# A nanobody against a phage integrase domain

A protein surface that mixes lysines and acidic residues with aromatic side chains poses a chemical problem. A binder must cover the greasy parts without stranding any charge away from water or a partner. Here that surface was formed by helices and a loop of a phage integrase central domain-containing protein from Orbaceae, and the binder was a nanobody, numbered sequentially along its chain.

Target sequence: MKQGIDPQVHKAELEQRKQYEIISTFKKVATDWFKVKSSKGLIEITLKGIWNSLELHIFPYIGNSSIFKIKAKDFTKVMEPLRANGKLETIKRLCQRINEIMFML

Starting nanobody: EVKLVESGGGLVQPGGSLRLSCAASGSFSSNSPMGWYRQTPGKQRDLVADIILTFVADYGDSVKGRFTISRDNTKNTVYLQMNSLKPEDTAVYYCYGSARGGRKYWGQGTQVTVSS

Structure prediction before any mutation:
Amino acid sequence: MKQGIDPQVHKAELEQRKQYEIISTFKKVATDWFKVKSSKGLIEITLKGIWNSLELHIFPYIGNSSIFKIKAKDFTKVMEPLRANGKLETIKRLCQRINEIMFML
Amino acid sequence: EVKLVESGGGLVQPGGSLRLSCAASGSFSSNSPMGWYRQTPGKQRDLVADIILTFVADYGDSVKGRFTISRDNTKNTVYLQMNSLKPEDTAVYYCYGSARGGRKYWGQGTQVTVSS
């Protein structure tokens, strides 16, 4: 049946998939993750600290990138200023948050 | 028990503005997401906007850039500023809140109509 499917239906499905990949940015997925995180009993200052760290270090570089197109090298590049300044604990915490965010998929 | 009360809906011309308010009563945490969904007849409710605390906001694609959500935790109230309204924004707007553990509570809805 796929070979006999109306070309307009197939084109619409491809366009819908393209739109999903465009709107599924890293920041969008992180926002969804943060909604879940906020329901787990953490206090406000902890939640604020988590989000501010993402806003400061991650979102300016890859926040608007499609999460399906982000590669390991992109995270390595994002961490380079922190690594150059010896901020190893900050990198560890950010990597933990990034792993949790990517696991949402 | 949580109760959500919306206000601010009405009739407005295309290009106009409205501001919705939603007040929560009961034990409702400032950490919990609050916001709005909207529904047109025959369709599911769609996310319009929600906010966690006072600073993590999320918007539906069709309203991004035109609508702004804000939250006053001292009054347990969220506000939706709707600018540049279009006929496509015509819907019933439902306030919602999410309690700890993910349970959602819904208001009764307020009608927004954008028409000449």

All structures and binding changes were computed from modelled interfaces, not measured. Each design was made from, and compared with, the best one so far, called the template. Mutations always refer to the binder.

## CDR2 and the target's helices

The first mutation, Asp50Ser, replaced a CDR2 carboxylate that formed a salt bridge with target Lys35. It was predicted to reduce affinity greatly, and the starting design remained the template. No reliable complex emerged, plausibly because a short, neutral serine could not balance the lysine's charge.

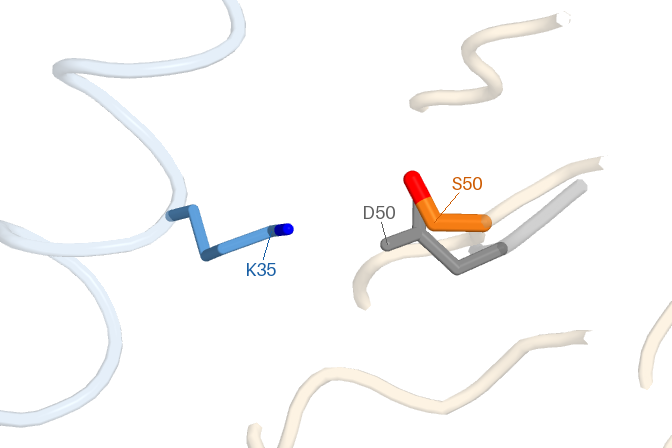
Asp50Ser beside target Lys35, with the old side chain in gray, the new one in orange and target residues in blue. In every panel, a dashed line is a polar contact in that particular model; the discussion ignores those that don't recur across predictions.

Leu53Phe altered a CDR2 residue that rested against target Glu44. The binder carrying it showed a predicted gain in affinity and became the template. The ring reached target Phe34, Leu47 and Lys48 as well as Glu44, and binder Ser30 gained a hydrogen bond to Glu44. The larger side chain probably covered nonpolar surface that leucine had left open.

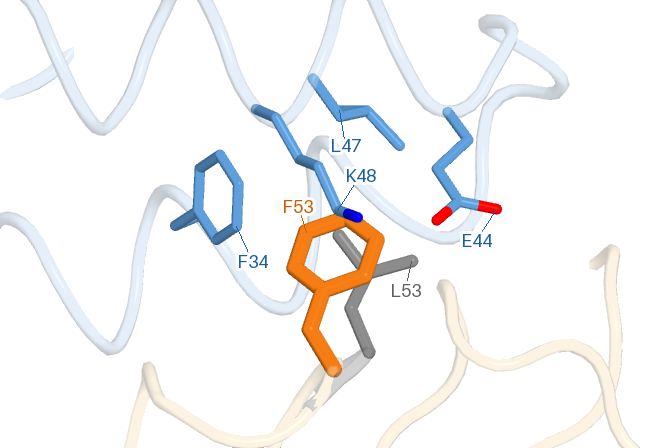
Leu53Phe with target Phe34, Glu44, Leu47 and Lys48.

## CDR1, CDR3 and their CDR2 neighbours

In Ser32Thr + Arg100Lys + Gly101Tyr, the CDR1 serine had no steady contact. In CDR3, the arginine grazed target Ser39 and Gly41, and the glycine shared a backbone hydrogen bond with Ser39. This variant was expected to bind more strongly, and all three mutations were kept. Thr32 packed on target Ser38 and the CDR3 contacts persisted, although binder Ser30 and Asn31 lost their hydrogen bonds. The new packing may have helped, but no mutation could be credited individually.

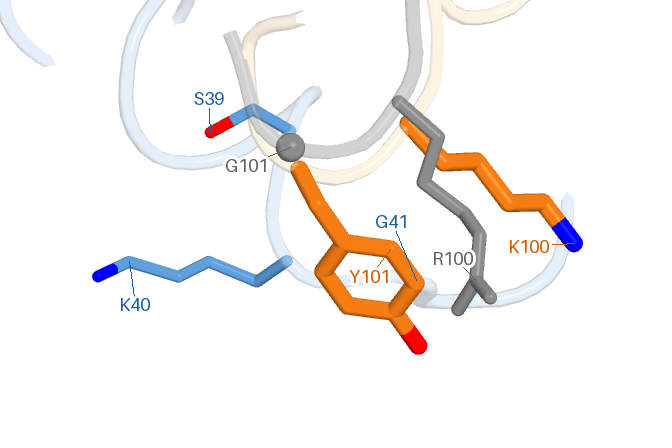
Arg100Lys and Gly101Tyr with target Ser39, Lys40 and Gly41.

Pro33Ile exchanged a CDR1 proline lying against target Lys35. The prediction was essentially flat, so the template stood. Isoleucine packed on the same lysine. Elsewhere, binder Phe55 reached target Phe34 and Lys100 reached target Gly41, while Phe53 left Phe34 and Asn31 left target Glu44 and Leu47. These shifts apparently cancelled out.

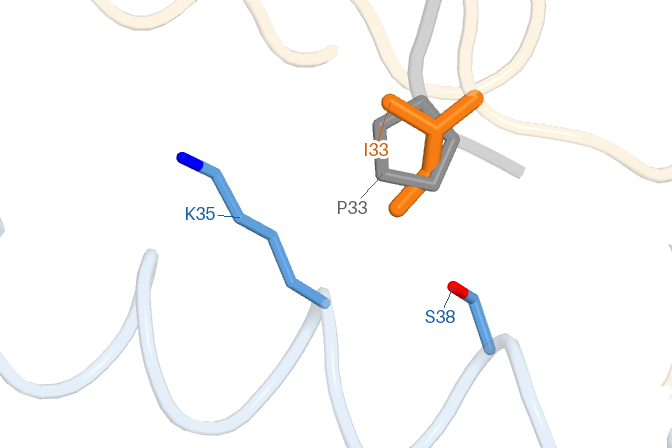
Pro33Ile with target Lys35 and Ser38.

Thr32Asp + Phe53Tyr + Gly102Asn changed the threonine on target Ser38, the ring among target Phe34, Glu44, Leu47 and Lys48, and a CDR3 glycine brushing Ser39. In silico, affinity declined sharply, and the design was set aside. It could not be placed confidently on the target. Burying a new charge or hydroxyl may have been costly, as may losing glycine's flexibility.

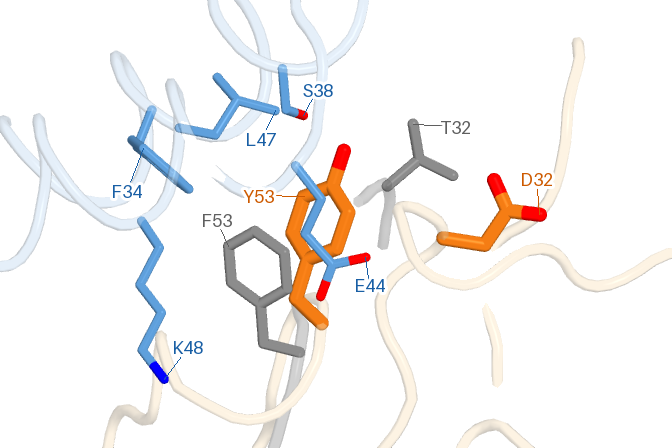
Thr32Asp and Phe53Tyr with target Phe34, Ser38, Glu44, Leu47 and Lys48.

The next design was Phe55Tyr + Asp58Ala + Tyr101His. In CDR2, Phe55 had packed on target Lys48 and Trp51, and Asp58 had formed salt bridges with target Lys28 and Lys35. Tyr101 had bonded to the Ser39 backbone. Binding was expected to decrease, so the template was retained. Tyr55 kept only Trp51, Ala58 made no salt bridge, and His101 had no steady partner. Any of these losses could have contributed.

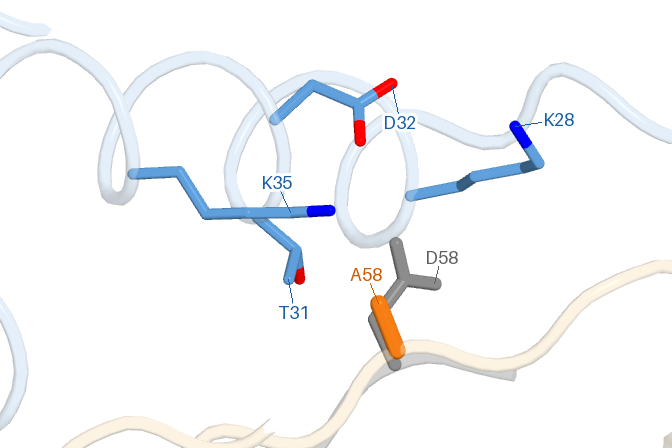
Asp58Ala with target Lys28, Thr31, Asp32 and Lys35.

Ile52Val shortened a CDR2 side chain touching target Phe34 and Lys35. It was predicted to lower affinity and was not adopted. Valine held only Phe34, and binder Thr32 came away from target Ser38. On this template, the lost packing seemingly outweighed new hydrogen bonds from binder Asn31 to target Ser38 and Leu42.

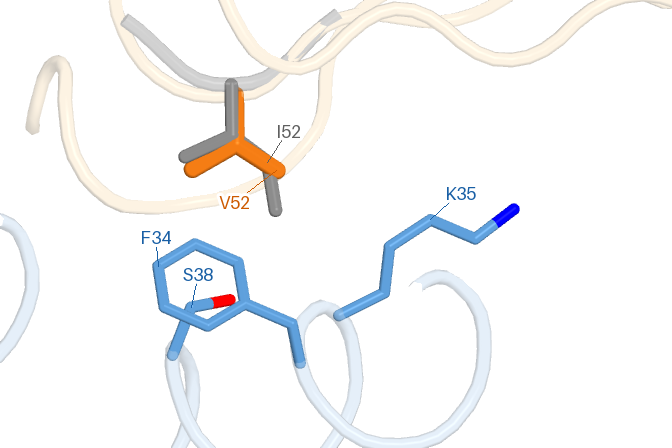
Ile52Val with target Phe34, Lys35 and Ser38.

Ser30Arg + Asn31His + Thr32Ser rewrote a stretch of CDR1 in which Ser30 grazed target Glu44, Asn31 packed on Glu44 and Leu47, and Thr32 met Ser38. This binder showed a large predicted loss of affinity and was dropped. No dependable binding geometry was found. Serine had already been tolerated at position 32, so crowding by arginine or histidine seemed the likelier cause.

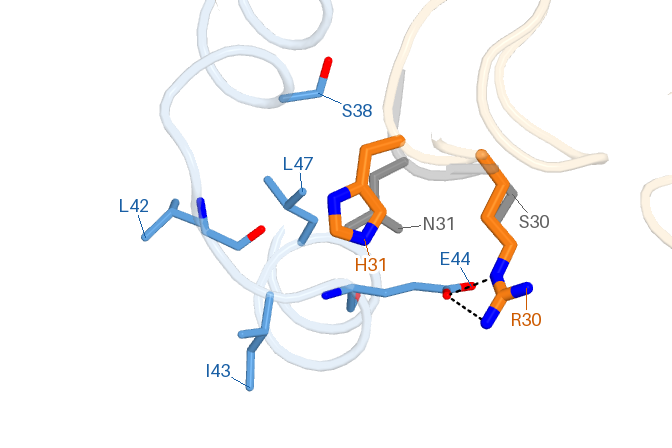
Ser30Arg and Asn31His with target Ser38, Leu42, Ile43, Glu44 and Leu47.

Asn31Asp + Asp50Leu + Phe53Trp replaced the asparagine and phenylalanine that both lay on target Glu44 and Leu47, along with the salt-bridge partner of Lys35. The variant was expected to bind far more weakly, leaving the template unchanged. The modelled complex was unreliable. Removing the Asp50 charge might have sufficed, as with serine, but repulsion between Asp31 and Glu44, or an oversized tryptophan, was also possible.

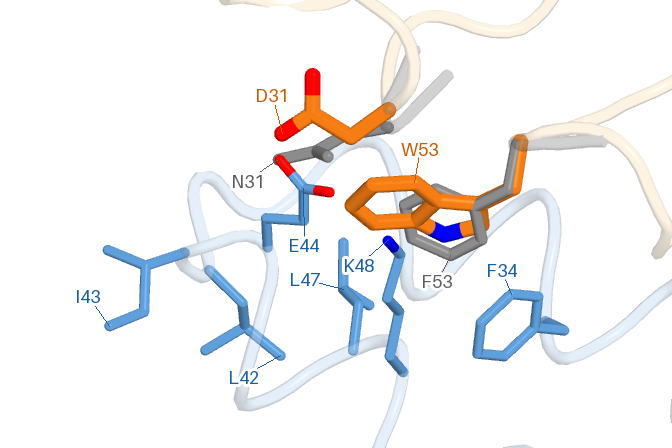
Asn31Asp and Phe53Trp, laid onto the earlier design's pose, with target Phe34, Glu44, Leu47 and Lys48.

Pro33Ile + Ile52Val + Ala99Ser combined the earlier mutations near target Lys35 and Phe34 with a change to a CDR3 alanine that skimmed Ser39. Predicted binding went up, and this design became the template. The packing shifts seen with Pro33Ile recurred, and binder Lys100 now made backbone hydrogen bonds with target Lys40 and Gly41. Ser99 only brushed Ser38 and Ser39.

Neither Pro33Ile nor Ile52Val had helped alone, so the gain presumably came from Ser99 or from the combination, perhaps by settling CDR3 against the target's loop. A mutation's value could therefore depend on its neighbours.

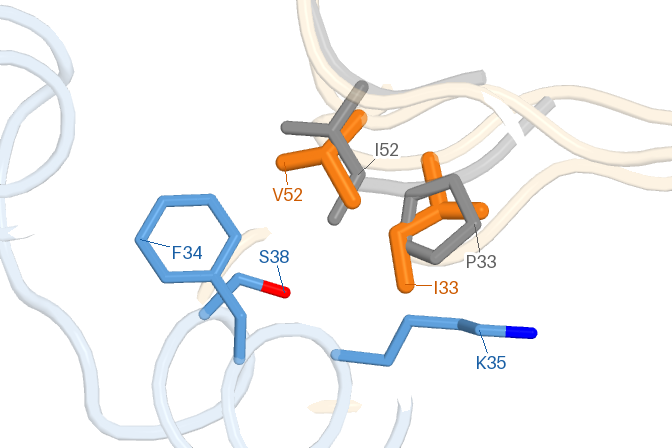
Pro33Ile and Ile52Val with target Phe34, Lys35 and Ser38.

## The rim of the site and the target's loop

Thr32Val swapped a hydroxyl for a methyl group in the residue packed on target Ser38. In silico, affinity was on par with the template, which was kept. Valine made the same contact, suggesting that shape mattered more here than hydrogen bonding.

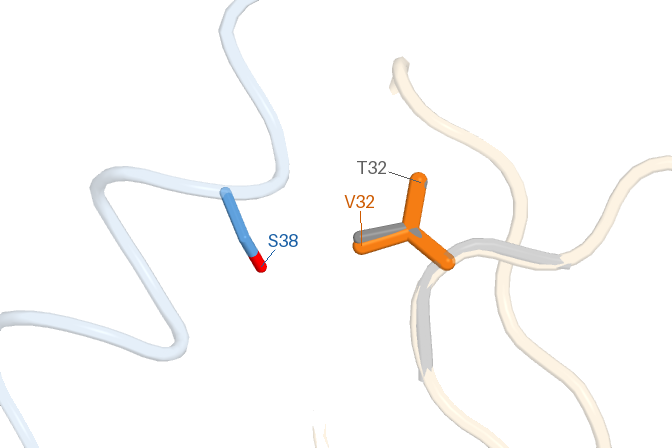
Thr32Val with target Ser38.

Lys104Arg changed a CDR3 residue with no steady target contact. Binding was expected to stay level, and the lysine remained. Arginine found no partner either, as might be expected of a like-for-like exchange outside the interface.

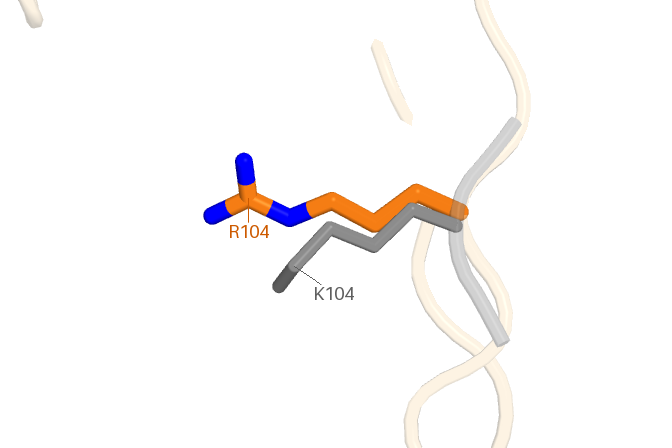
Lys104Arg, with no target residue close enough to be drawn.

Lys100Tyr replaced the residue that bonded to the backbone of target Lys40 and Gly41 and also packed on Gly41. It was predicted to reduce affinity and was not carried forward. Only the backbone-to-backbone bond with Gly41 survived. A rigid ring probably fitted the loop less well than lysine, whose flexible chain can offer an amine to a backbone carbonyl.

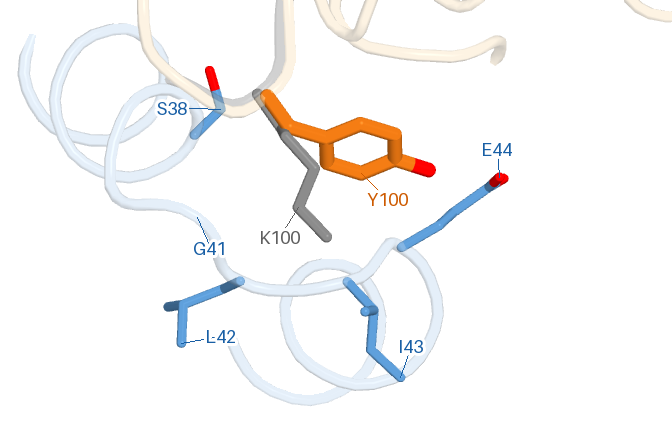
Lys100Tyr with target Ser38, Gly41, Leu42, Ile43 and Glu44.

## Around target Lys28 and Lys35

Asp50Tyr put an aromatic ring in place of the carboxylate paired with target Lys35. The binder showed a steep loss of computed affinity and was discarded. It yielded no trustworthy complex. Serine, leucine (with other mutations) and tyrosine differed widely in size yet fared alike, which pointed to the missing negative charge.

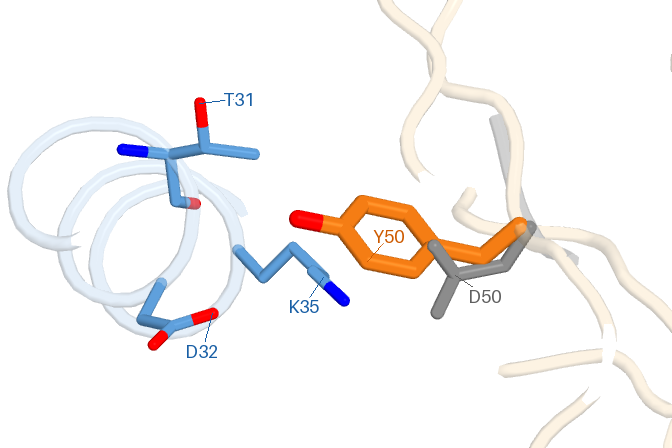
Asp50Tyr, laid onto the earlier design's pose, with target Thr31, Asp32 and Lys35.

Asp58Gly removed a side chain that bridged target Lys28 and Lys35, packed on target Thr31, and sat near the like charge of target Asp32. Much weaker binding was predicted, and the template stood. Glycine made no steady contact, and binder Lys100 lost a hydrogen bond to Gly41. Attraction to the lysines had apparently outweighed any repulsion from Asp32.

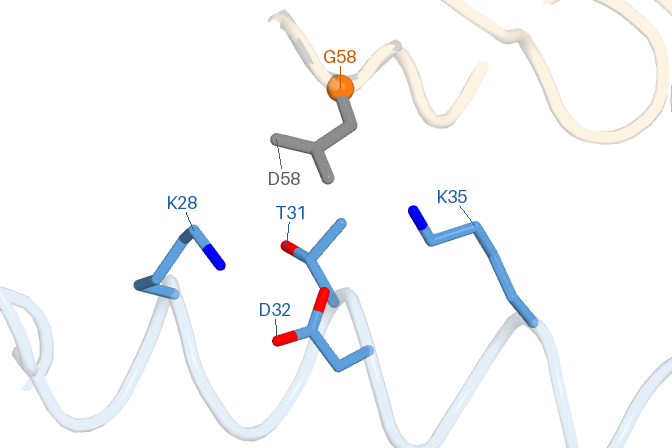
Asp58Gly with target Lys28, Thr31, Asp32 and Lys35.

Asp58Ala, now made alone, removed the same salt-bridging carboxylate. Predicted binding was down, though less than with glycine, and Asp58 was retained. Alanine lightly touched target Thr31 and Lys35, and the same Lys100 bond was lost. Its methyl group may have preserved a little packing or backbone rigidity, without replacing the charge.

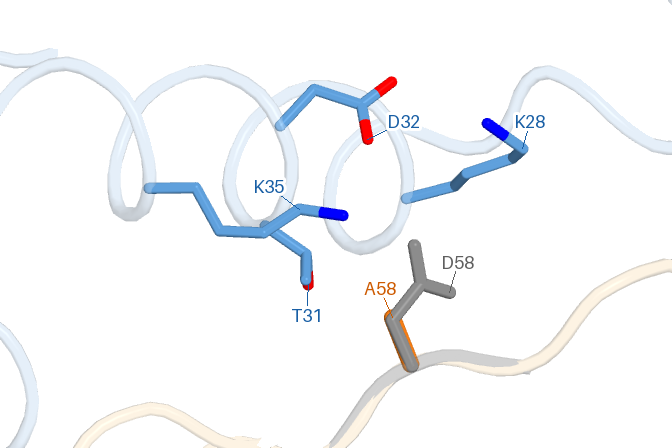
Asp58Ala with target Lys28, Thr31, Asp32 and Lys35.

## The nonpolar patch

In Asn31Leu + Phe53Gly + Tyr101Gly, the asparagine by now had no steady contact, Phe53 packed on target Glu44 and Leu47, and Tyr101 packed on Gly41. In silico, affinity declined, and the design was not kept. Leu31 found no partner, the glycines barely reached the target, and binder Lys100 lost hydrogen bonds to the loop. Removing the rings probably cost more than was recovered by a new contact between binder Phe55 and Glu44.

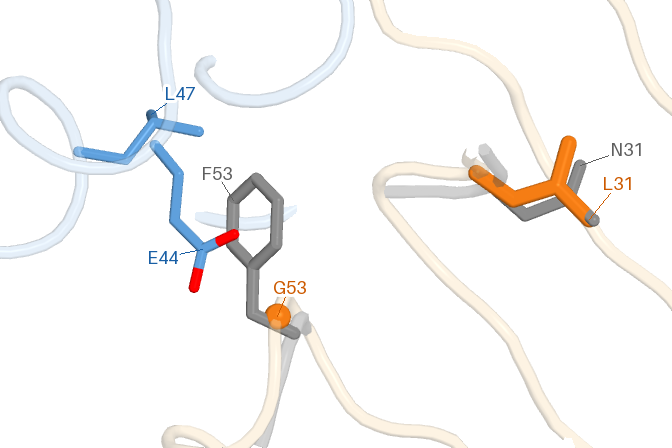
Asn31Leu and Phe53Gly with target Glu44 and Leu47.

Phe55Trp + Lys100Ala + Tyr101Asn altered the ring on target Phe34, Lys48 and Trp51, together with the CDR3 residues against Gly41. Binding was expected to decrease, and the template was unchanged. Tryptophan kept the old contacts and added Leu47. Ala100 retained only its backbone-to-backbone bonds, while Asn101 merely grazed Ser39. The CDR3 losses may have been responsible, leaving tryptophan's own effect unknown.

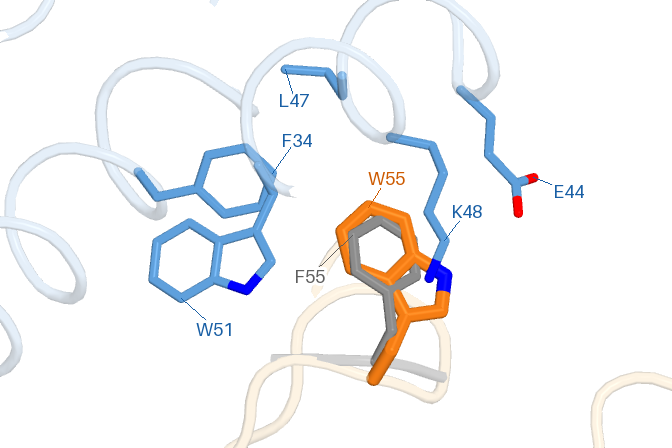
Phe55Trp with target Phe34, Glu44, Leu47, Lys48 and Trp51.

Phe55Met changed only the ring lying on target Phe34, Lys48 and Trp51. It was predicted to reduce affinity severely and was rejected. No convincing complex was obtained. Methionine is also hydrophobic, so the patch probably favoured the flat, rigid face of an aromatic ring.

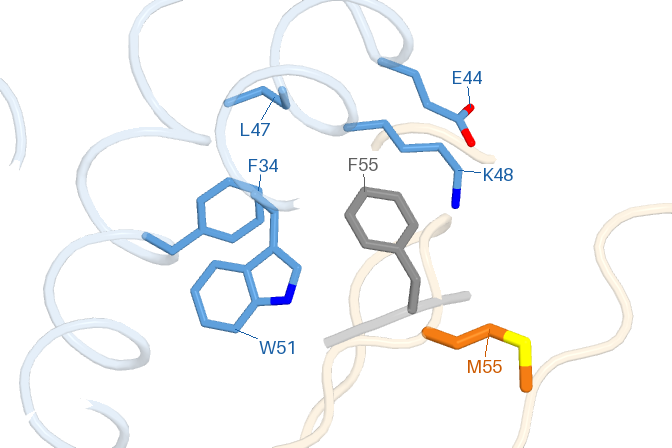
Phe55Met, laid onto the earlier design's pose, with target Phe34, Glu44, Leu47, Lys48 and Trp51.

## What this target wants from a binder

The best design carried Ser32Thr, Pro33Ile, Ile52Val, Leu53Phe, Ala99Ser, Arg100Lys and Gly101Tyr. It was predicted to bind far better than the starting nanobody, although its modelled interface was only moderately certain.

Final nanobody: EVKLVESGGGLVQPGGSLRLSCAASGSFSSNTIMGWYRQTPGKQRDLVADIVFTFVADYGDSVKGRFTISRDNTKNTVYLQMNSLKPEDTAVYYCYGSSKYGRKYWGQGTQVTVSS

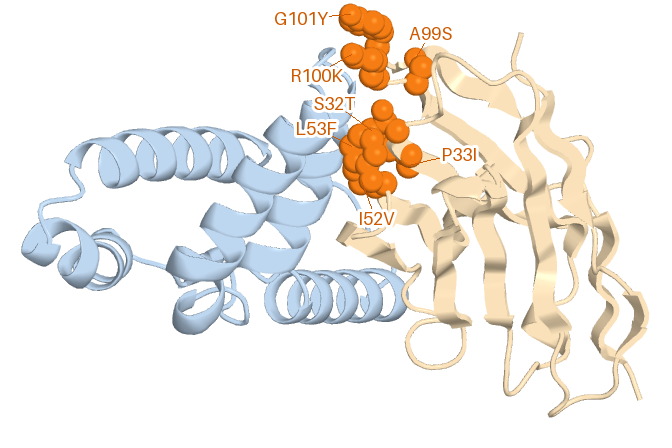
The final complex, with the target in pale blue, the binder in pale orange and the side chains that differ from the start as orange spheres.

The predictions favoured aspartates at binder positions 50 and 58, facing target Lys35 and Lys28. Beside them, they favoured phenylalanines at 53 and 55, which joined Val52 and the unvaried Val56 in covering target Phe34, Leu47, Trp51 and the stems of Glu44 and Lys48. Val52 was favoured only in company with Ile33 and Ser99.

At the rim, threonine or valine at binder position 32 suited target Ser38, and Lys100, with Tyr101 alongside, suited the loop at target Lys40 and Gly41. The clearest changes to avoid were removing either aspartate's charge, giving up the ring at 55, and placing tyrosine at 100. Designs that crowded CDR1 or added charge there were also disfavoured, though those mutations were never tested alone.